Mutations in an antibody Fv against a Mesorhizobium UspA domain protein

The target was a UspA domain-containing protein from Mesorhizobium: MFRHILVPTDGSDQAQAAVVRAIEIAKEISAQITVLTVSEPFYASIVEPMRVTDTAEIHDRQAEVNAATVLGRAKVAASAANVNCSTIHLQHDSVYRAIIETADQRGCDLIVMTWPRRHTMLSHWHESKTVRVLKYCTVPVLVL

The starting Fv, numbered sequentially along each chain, was: VH: DVQLQESGPGLVKPSQSLSLTCTVTGYSITSGYFWNWIRQFPGNELEWMGYISYRGYTNYNPSLKSRISITRDTSKNQFFLQLNPVTTEDTATYYCAREDSGELYLDYWGQGTLVTVSA VL: DIKMTQSPSLMSASPGEKVTMTCSASSSVDFVYWYQQKPRSSPKPWIYLTSFLYSGVPARFSGSGSGTSYSLTISSMEAEDAATYYCQQLQSVILTFGAGTKLEIK

Co-folded model of the target and the binder:
């Protein structure tokens, strides 16, 4: 039986719906939940080296405020359902690695993610963070 | 435990510079969080003045931007407020406070230091 | 930027009364924070993310609201609750406080 669910979120409506569904699952099976949001660090040396100081400050603060909002919504939803919820904000240059590493470090035994809707394109794949997690994760993944 | 303590002159003359120090114990100011200055006027209104982040970046209240500077000395685990020039309207109790990086509330405050700006 | 308006500026309550004070934002915010300040003391965190009590805050306190309208409620007034309460919001890089509600015991 799963005991600790990891739910990555980017704050989108689709991701929030997955958080709500994961909370419902956690309540039913008496599991705890960790909600993770990942921000990419500002990497001015690759993109815009001449604007490093001002742009890095704005990026870091906006990332903290956005994360607090996203994770706060998850905490409110979990509290309303009486589900034990921890929240994590990480700055990481690879979202899928952050997800996998967090699952391992926190002892999560299930990852709950969303699958973006696909148009019918038989031979074309856009690799997403969900696909990369499925490729490299050793923990079961529930895709909603 | 984390403690913050303000220090500096309690009396400053108009048109001069106000300089305050916040000394932090129990946590390194380079390890995390946002390190804020907040003042409270004699009518009890609170005004956020600005912060210096654990990375050394600053952000200021736009109303003060031309007059304020926040700096730090990481070897002493201190951060500083400079407001220049001051007027009698800058008379207030000045607080330093730590802002939590996850949920962004101001969790630890210093005791406050009254600064009077008078001729 | 966003202006926070607290109402009333001053109120009194007898022991046991329910107390509600409000905080209005000039435009929508996601959360508000509340601080309690007693005379000769610095503000203390009281409620965060609109509705979560900071550690050590008595359960008789609660916070609620969304959008532009928020409130702090004390279910049963006690003498130790007499204080000034400030709401605060964060928009991007700027913190803004309300002017405070002073709560006195009758």
């Amino acid at each position: 039986m799963f005991r600790h669910i990891l739910v990555p979120t980017d704050g989108s409506d689709q991701a929030q719906a997955a958080v709500v569904r994961a909370i419902e699952i956690a309540k039913e099976i008496s599991a705890q939940i960790t909600v993770l949001t990942v921000s990419e660090p500002f990497y001015a040396s690759i993109v815009e080296p001449m604007r490093v100081t001002d742009t890095a400050e704005i990026h870091d603060r906006q990332a903290e405020v956005n994360a607090a909002t996203v994770l706060g919504r998850a905490k409110v939803a979990a509290s309303a359902a009486n589900v034990n919820c921890s929240t994590i904000h990480l700055q990481h240059d690879s979202v899928y690695r952050a997800i996998i590493e967090t699952a391992d470090q926190r002892g999560c035994d299930l990852i709950v993610m969303t699958w973006p809707r696909r148009h019918t394109m038989l031979s074309h794949w856009h690799e997403s963070k969900t696909v990369r997690v499925l490729k490299y994760c050793t923990v079961p993944v529930l895709v909603l | 435990d984390v403690q913050l303590q303000e220090s500096g002159p309690g009396l400053v003359k108009p048109s001069q510079s106000l300089s305050l120090t916040c000394t932090v114990t129990g946590y390194s100011i380079t390890s995390g969080y946002f390190w804020n200055w907040i003042r409270q006027f004699p009518g009890n209104e609170l005004e956020w003045m600005g912060y210096i982040s654990y990375r050394g970046y600053t952000n200021y209240n736009p109303s003060l931007k031309s007059r304020i500077s926040i700096t730090r000395d990481t070897s002493k685990n201190q951060f500083f407020l400079q407001l220049n020039p001051v007027t009698t309207e800058d008379t207030a109790t000045y607080y330093c406070a730590r802002e939590d990086s996850g949920e962004l509330y101001l969790d630890y405050w210093g005791q406050g230091t009254l600064v009077t700006v008078s001729a | 930027d966003i202006k926070m308006t607290q109402s009333p500026s001053l109120m009194s309550a007898s022991p046991g009364e329910k107390v509600t004070m409000t905080c209005s934002a000039s435009s929508s915010v996601d959360f508000v924070y509340w601080y309690q300040q007693k005379p000769r003391s610095s503000p203390k965190p009281w409620i965060y993310l609109t509705s979560f009590l900071y550690s050590g805050v008595p359960a008789r306190f609660s916070g609620s609201g969304s959008g532009t309208s928020y409130s702090l409620t004390i279910s049963s007034m006690e003498a130790e609750d007499a204080a000034t309460y400030y709401c605060q919001q964060l928009q991007s890089v700027i913190l803004t406080f309300g002017a405070g509600t002073k709560l006195e015991i009758k």

Nothing was measured in the lab; all structures were computed, and each effect was judged by a prediction model's interface score.

The first mutant combined heavy L104P in CDR-H3 with light F31G in CDR-L1. The leucine had rested against target V65 and A68, and the phenylalanine against target T69, G72 and R73. The pair was predicted to weaken binding greatly, and the starting design remained the current lead. The model could not place this Fv reliably. Proline restricts a loop and glycine leaves no side chain to bury, so either could have been responsible.

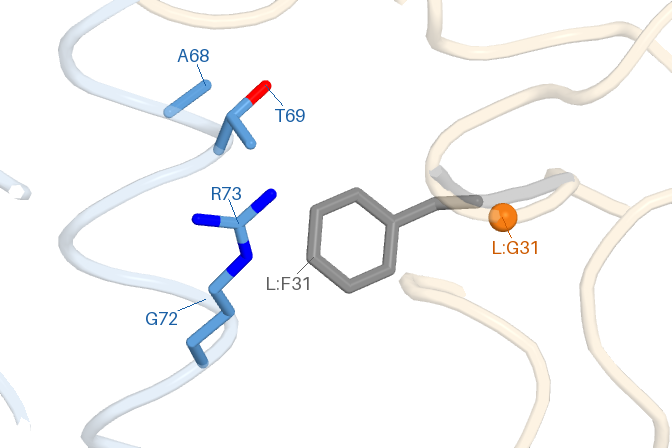
Light F31G, laid onto the earlier design's pose near target T69, G72 and R73, with the old side chain gray, the new one orange and target residues blue. The close-ups each come from a single predicted structure, whose polar contacts are dashed; only those that persist from model to model count as bonds in the text.

Heavy F34Y changed a CDR-H1 ring that lay against target R61 and E64. It was superior by the score and became the current lead. Tyrosine kept both contacts and added a hydrogen bond to target E64. The gain probably came from the hydroxyl, which reached the carboxylate without disturbing the ring's packing.

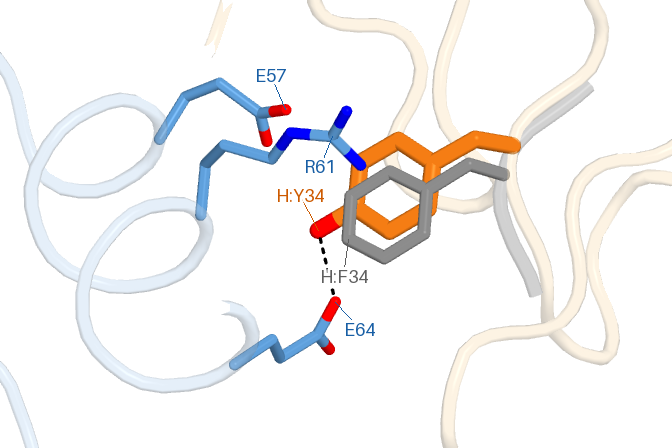
Heavy F34Y beside target E57, R61 and E64.

Next came heavy G102N with light D30N. The CDR-H3 glycine had only grazed target A68, while the CDR-L1 aspartate touched target T69 and formed a salt bridge with target R73. Predicted binding was essentially unchanged, and neither mutation was kept. Heavy N102 remained peripheral, and light N30 held the T69 contact without the bridge, suggesting that this charge pair contributed little.

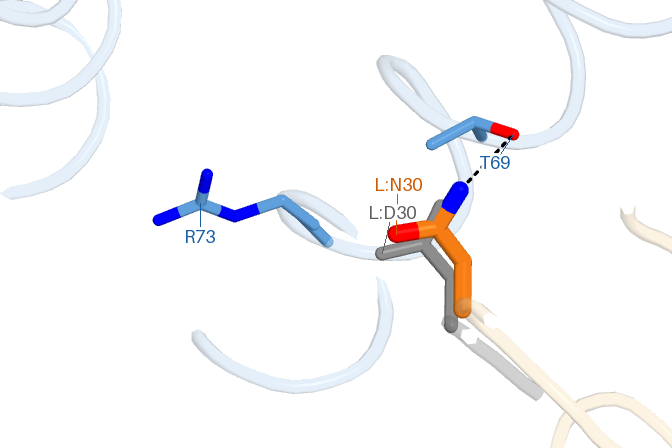
Light D30N beside target T69 and R73.

Heavy R55N and light Q91E were tried together. The CDR-H2 arginine had made a salt bridge with target D60, and the CDR-L3 glutamine had brushed target V65. This mutant was inferior by the score and was dropped. Neither new residue kept a steady hold on the target. Losing the long, positive partner for D60 is a plausible cause, although the added light-chain charge may also have hurt.

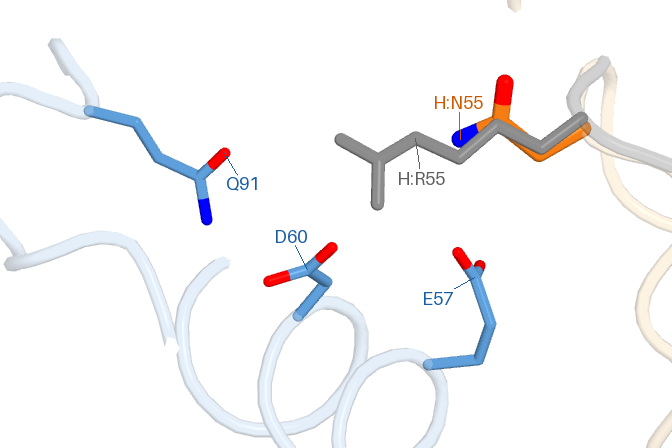
Heavy R55N with target E57, D60 and Q91.

Heavy T58I altered a CDR-H2 residue with no consistent target contact. The score was much the same, and the current lead stood. Isoleucine made no lasting contact either, so its extra hydrophobic surface apparently had nothing to cover.

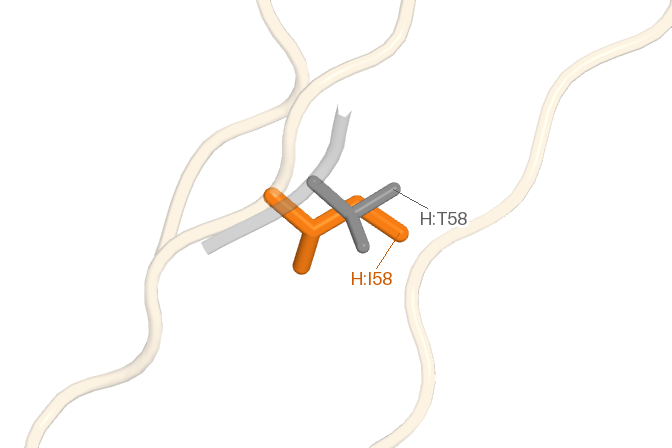
Heavy T58I, with no target residue near enough to be drawn.

Heavy S101G and L104K both fell in CDR-H3, where the serine skimmed target E64 and the leucine covered target V65 and A68. They left predicted binding about level and were not retained. The glycine stayed marginal. The lysine still packed on target A68 and formed a salt bridge with E64, but came close to the positive R61. Light L90 picked up target V65, while heavy Y34 lost target R61. These gains and losses may have cancelled, with the lysine's hydrocarbon stem partly standing in for leucine.

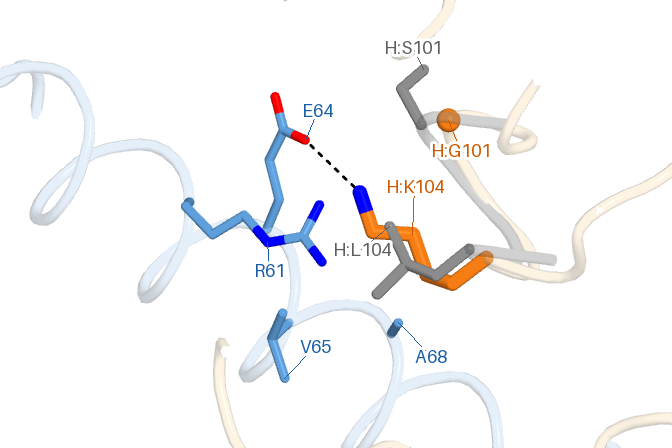
Heavy L104K and S101G with target R61, E64, V65 and A68.

Heavy E99W in CDR-H3 and light D30H replaced two acids, which had paired with target R61 and R73 respectively. The result was comparable by the score, so the current lead was unchanged. The tryptophan settled on target V65, and the histidine on target T69 and R73. Around them, the heavy T58 backbone gained a hydrogen bond to target R61, light V93 shifted from target R61 to V65, and heavy Y34 and L104 lost packing on target E64 and V65 respectively. New contacts seem to have made up for the missing salt bridges.

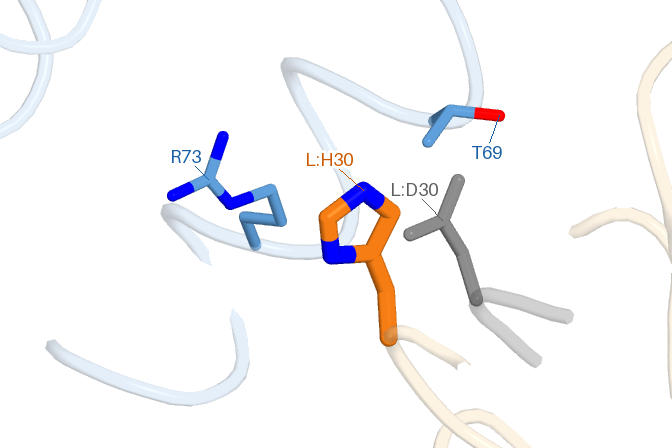
Light D30H beside target T69 and R73.

Heavy Y34L and Y51R exchanged two tyrosines. The first had packed on target R61 and E64 and hydrogen-bonded to E64; the second, in CDR-H2, had packed on target R61 and hydrogen-bonded to E57. Binding was predicted to weaken, and the mutant was set aside. Leucine scarcely reached E64, and arginine brought a positive charge near R61. Both rings had gone from around that target arginine, a loss that new contacts from heavy R55 to target Q91 and heavy E103 to target K75 apparently could not offset.

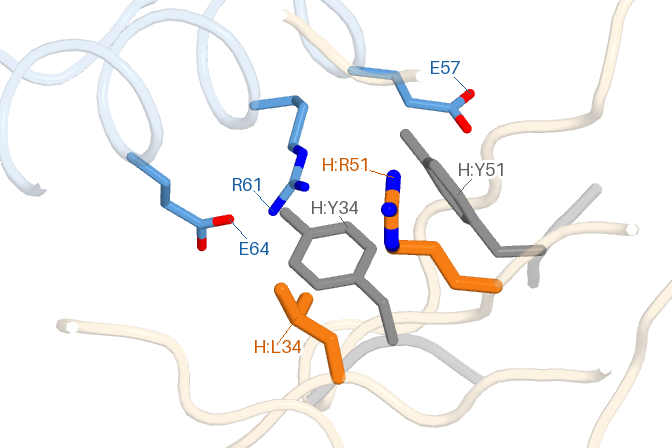
Heavy Y34L and Y51R around target E57, R61 and E64.

Heavy L104D, on its own, replaced the leucine over target V65 and A68. It was far inferior by the score and was discarded. No dependable complex emerged, so the reason can only be inferred. Aspartate would put a short, charged side chain on a nonpolar patch beside the negative target E64. The lysine tolerated earlier had both a longer stem and the complementary charge.

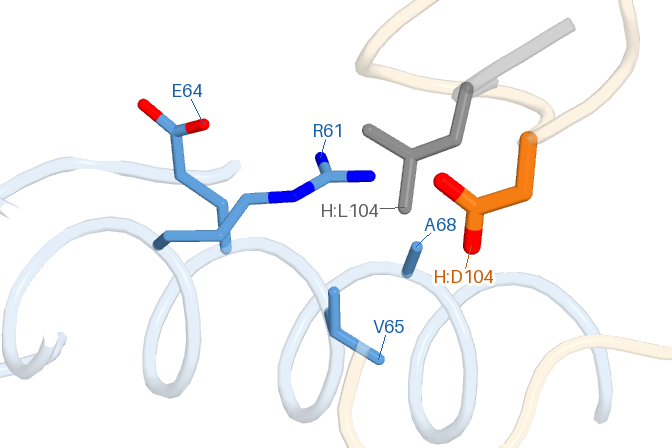
Heavy L104D with target R61, E64, V65 and A68.

Heavy R55G was paired with light F52Y. The arginine had bridged to target D60, and the CDR-L2 phenylalanine had lain across target K75, V76 and S79. Predicted binding weakened sharply, leaving the current lead in place. The model found no convincing docking arrangement. This second setback involving heavy R55 suggested that its bridge mattered, though the effect could not be separated from the tyrosine's.

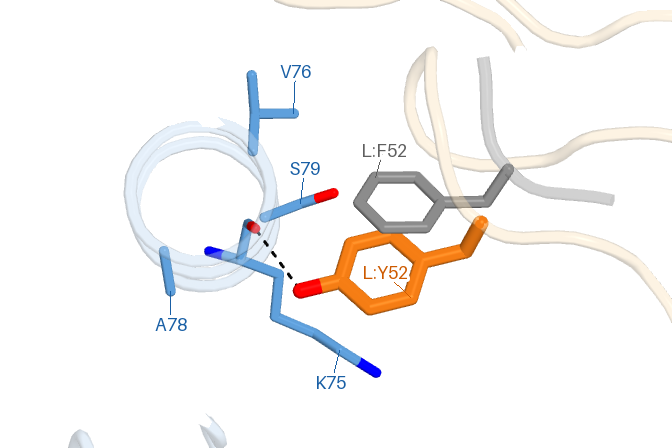
Light F52Y with target K75, V76, A78 and S79.

Light D30T was a lone mutation of the aspartate that contacted target T69 and R73. It made no appreciable difference to the score and was not adopted. Threonine kept T69 and gave up the salt bridge, the clearest evidence that this bridge was dispensable.

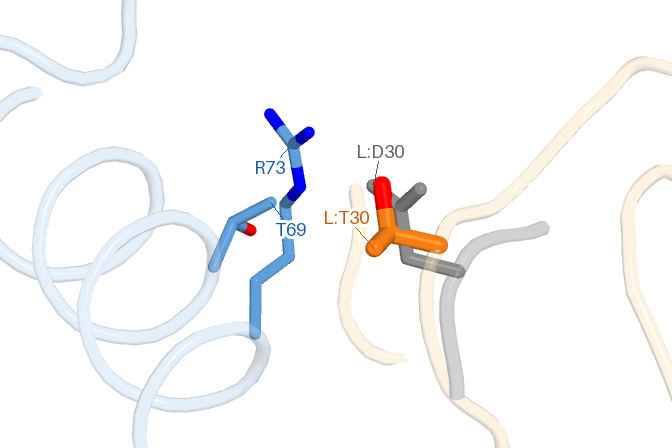
Light D30T beside target T69 and R73.

Light F31I and F52Y changed the rings lying on target T69, G72 and R73 and on target K75, V76 and S79, respectively. The mutant was predicted to weaken binding and was not carried forward. Isoleucine only brushed target A68 and T69, and tyrosine retained K75 and S79 but lost V76. A flat ring probably covers the helix surface at G72, which has no side chain, better than a branched residue does, but the lost valine contact may share the blame.

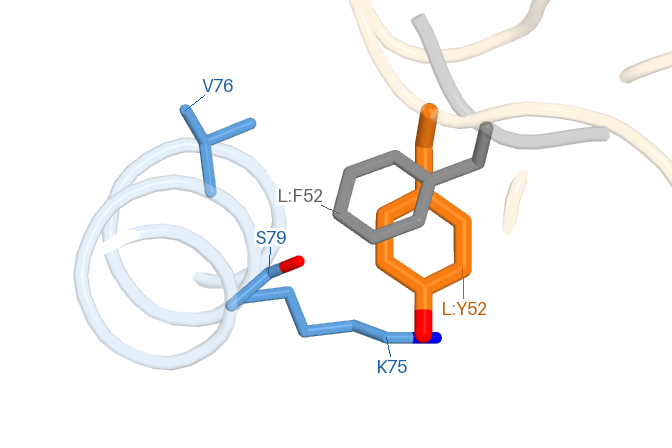
Light F52Y with target K75, V76 and S79.

Heavy Y51H came with heavy S101K. The tyrosine had hydrogen-bonded to target E57 and packed on R61, whereas the serine had hardly met target E64. This mutant was superior by the score and took over as the current lead, keeping heavy F34Y. Histidine preserved the R61 packing without the hydrogen bond, and lysine remained at the fringe of E64. Heavy R55 gained a hydrogen bond to target Q91 and heavy Y57 packed on target A56 and D60, while heavy Y34 lost its bond to E64. The mutated residues' own contacts do not explain the gain; a small resettling of CDR-H2 might.

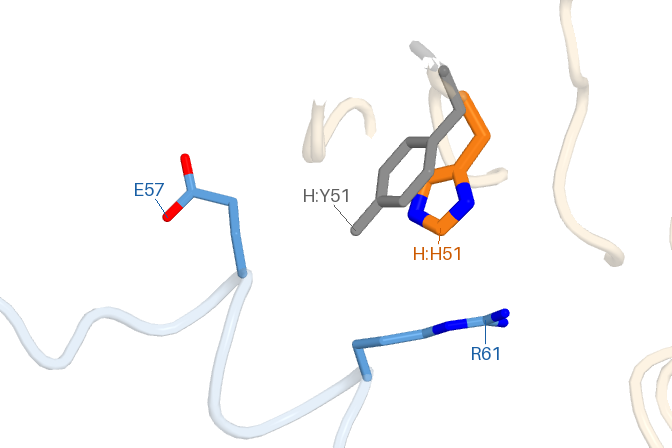
Heavy Y51H beside target E57 and R61.

Light F52M and L90R followed. The phenylalanine had covered target K75, V76 and S79, and the CDR-L3 leucine had by then only glanced off target V65 and A68. Together they were predicted to strengthen binding, and this became the current lead. Methionine kept V76 and S79, while arginine sat near target R61, normally an unfavorable pairing. Elsewhere, heavy Y34 regained its hydrogen bond to target E64, and heavy K101 packed on E64 and made a backbone hydrogen bond to target R61. Heavy H51, R55 and Y57 let go of target R61, Q91 and A56, respectively. The benefit may have been indirect, through a closer fit around E64, and neither mutation can be credited alone.

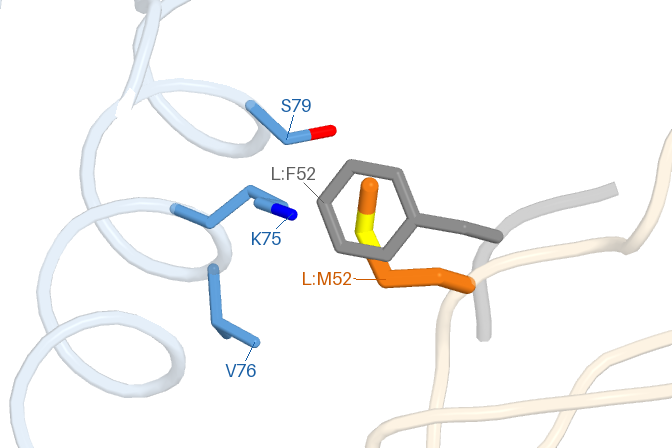
Light F52M with target K75, V76 and S79.

Heavy E103Y and light V93Q replaced a CDR-H3 glutamate that bridged to target K75 and a CDR-L3 valine that packed on target R61 and Q62. They were inferior by the score and were not kept. The tyrosine spread over target L71, G72 and K75 and hydrogen-bonded to T87, and the glutamine hydrogen-bonded to target Q62. However, the K75 bridge was gone, and heavy K101 lost its backbone bond to target R61 along with its packing and salt bridge at E64. The new contacts probably came at the expense of more useful ones.

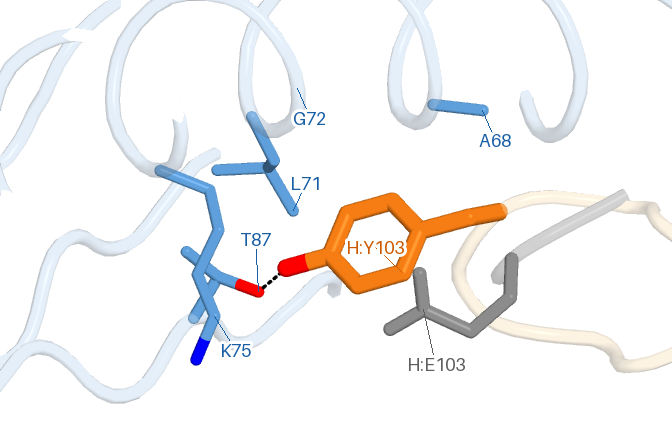
Heavy E103Y with target A68, L71, G72, K75 and T87.

The best design, far superior to the start by the score and with a confidently modelled interface, carried heavy F34Y, Y51H and S101K and light F52M and L90R: VH: DVQLQESGPGLVKPSQSLSLTCTVTGYSITSGYYWNWIRQFPGNELEWMGHISYRGYTNYNPSLKSRISITRDTSKNQFFLQLNPVTTEDTATYYCAREDKGELYLDYWGQGTLVTVSA VL: DIKMTQSPSLMSASPGEKVTMTCSASSSVDFVYWYQQKPRSSPKPWIYLTSMLYSGVPARFSGSGSGTSYSLTISSMEAEDAATYYCQQRQSVILTFGAGTKLEIK

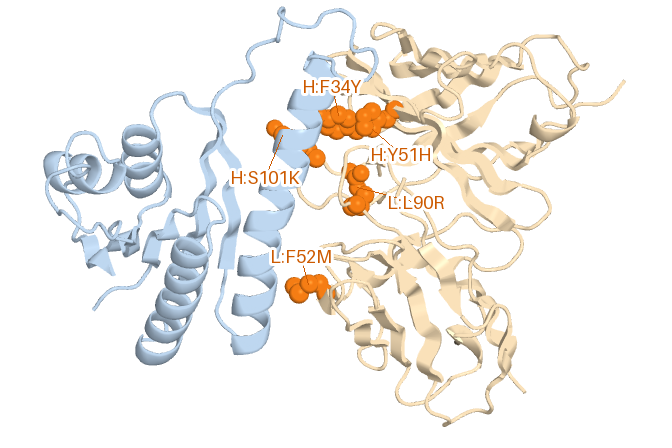
The whole final complex, with the target pale blue, the binder pale orange and side chains that differ from the start as orange spheres.

The predictions favored a binder that followed the target's helical surface from E57 to S79. Around target R61 and E64, they favored a hydrogen-bonding ring at heavy 34, the only gain traced to a single mutation, and the best design added lysine at heavy 101. Arginine at heavy 55 and glutamate at heavy 103, facing target D60 and K75, looked worth keeping, although neither was changed alone. The bridge from light 30 was optional, and that from heavy 99 appeared replaceable.

Farther along, the predictions favored a side chain with substantial hydrocarbon at heavy 104 over target V65 and A68, a flat ring at light 31 over target G72, and a nonpolar residue such as methionine or phenylalanine at light 52 against target V76. The clearest thing to avoid was aspartate at heavy 104. Proline there, smaller residues at light 31 or heavy 55, tyrosine at light 52 and the loss of both rings at heavy 34 and 51 were also suspect, though each appeared only in a double mutant.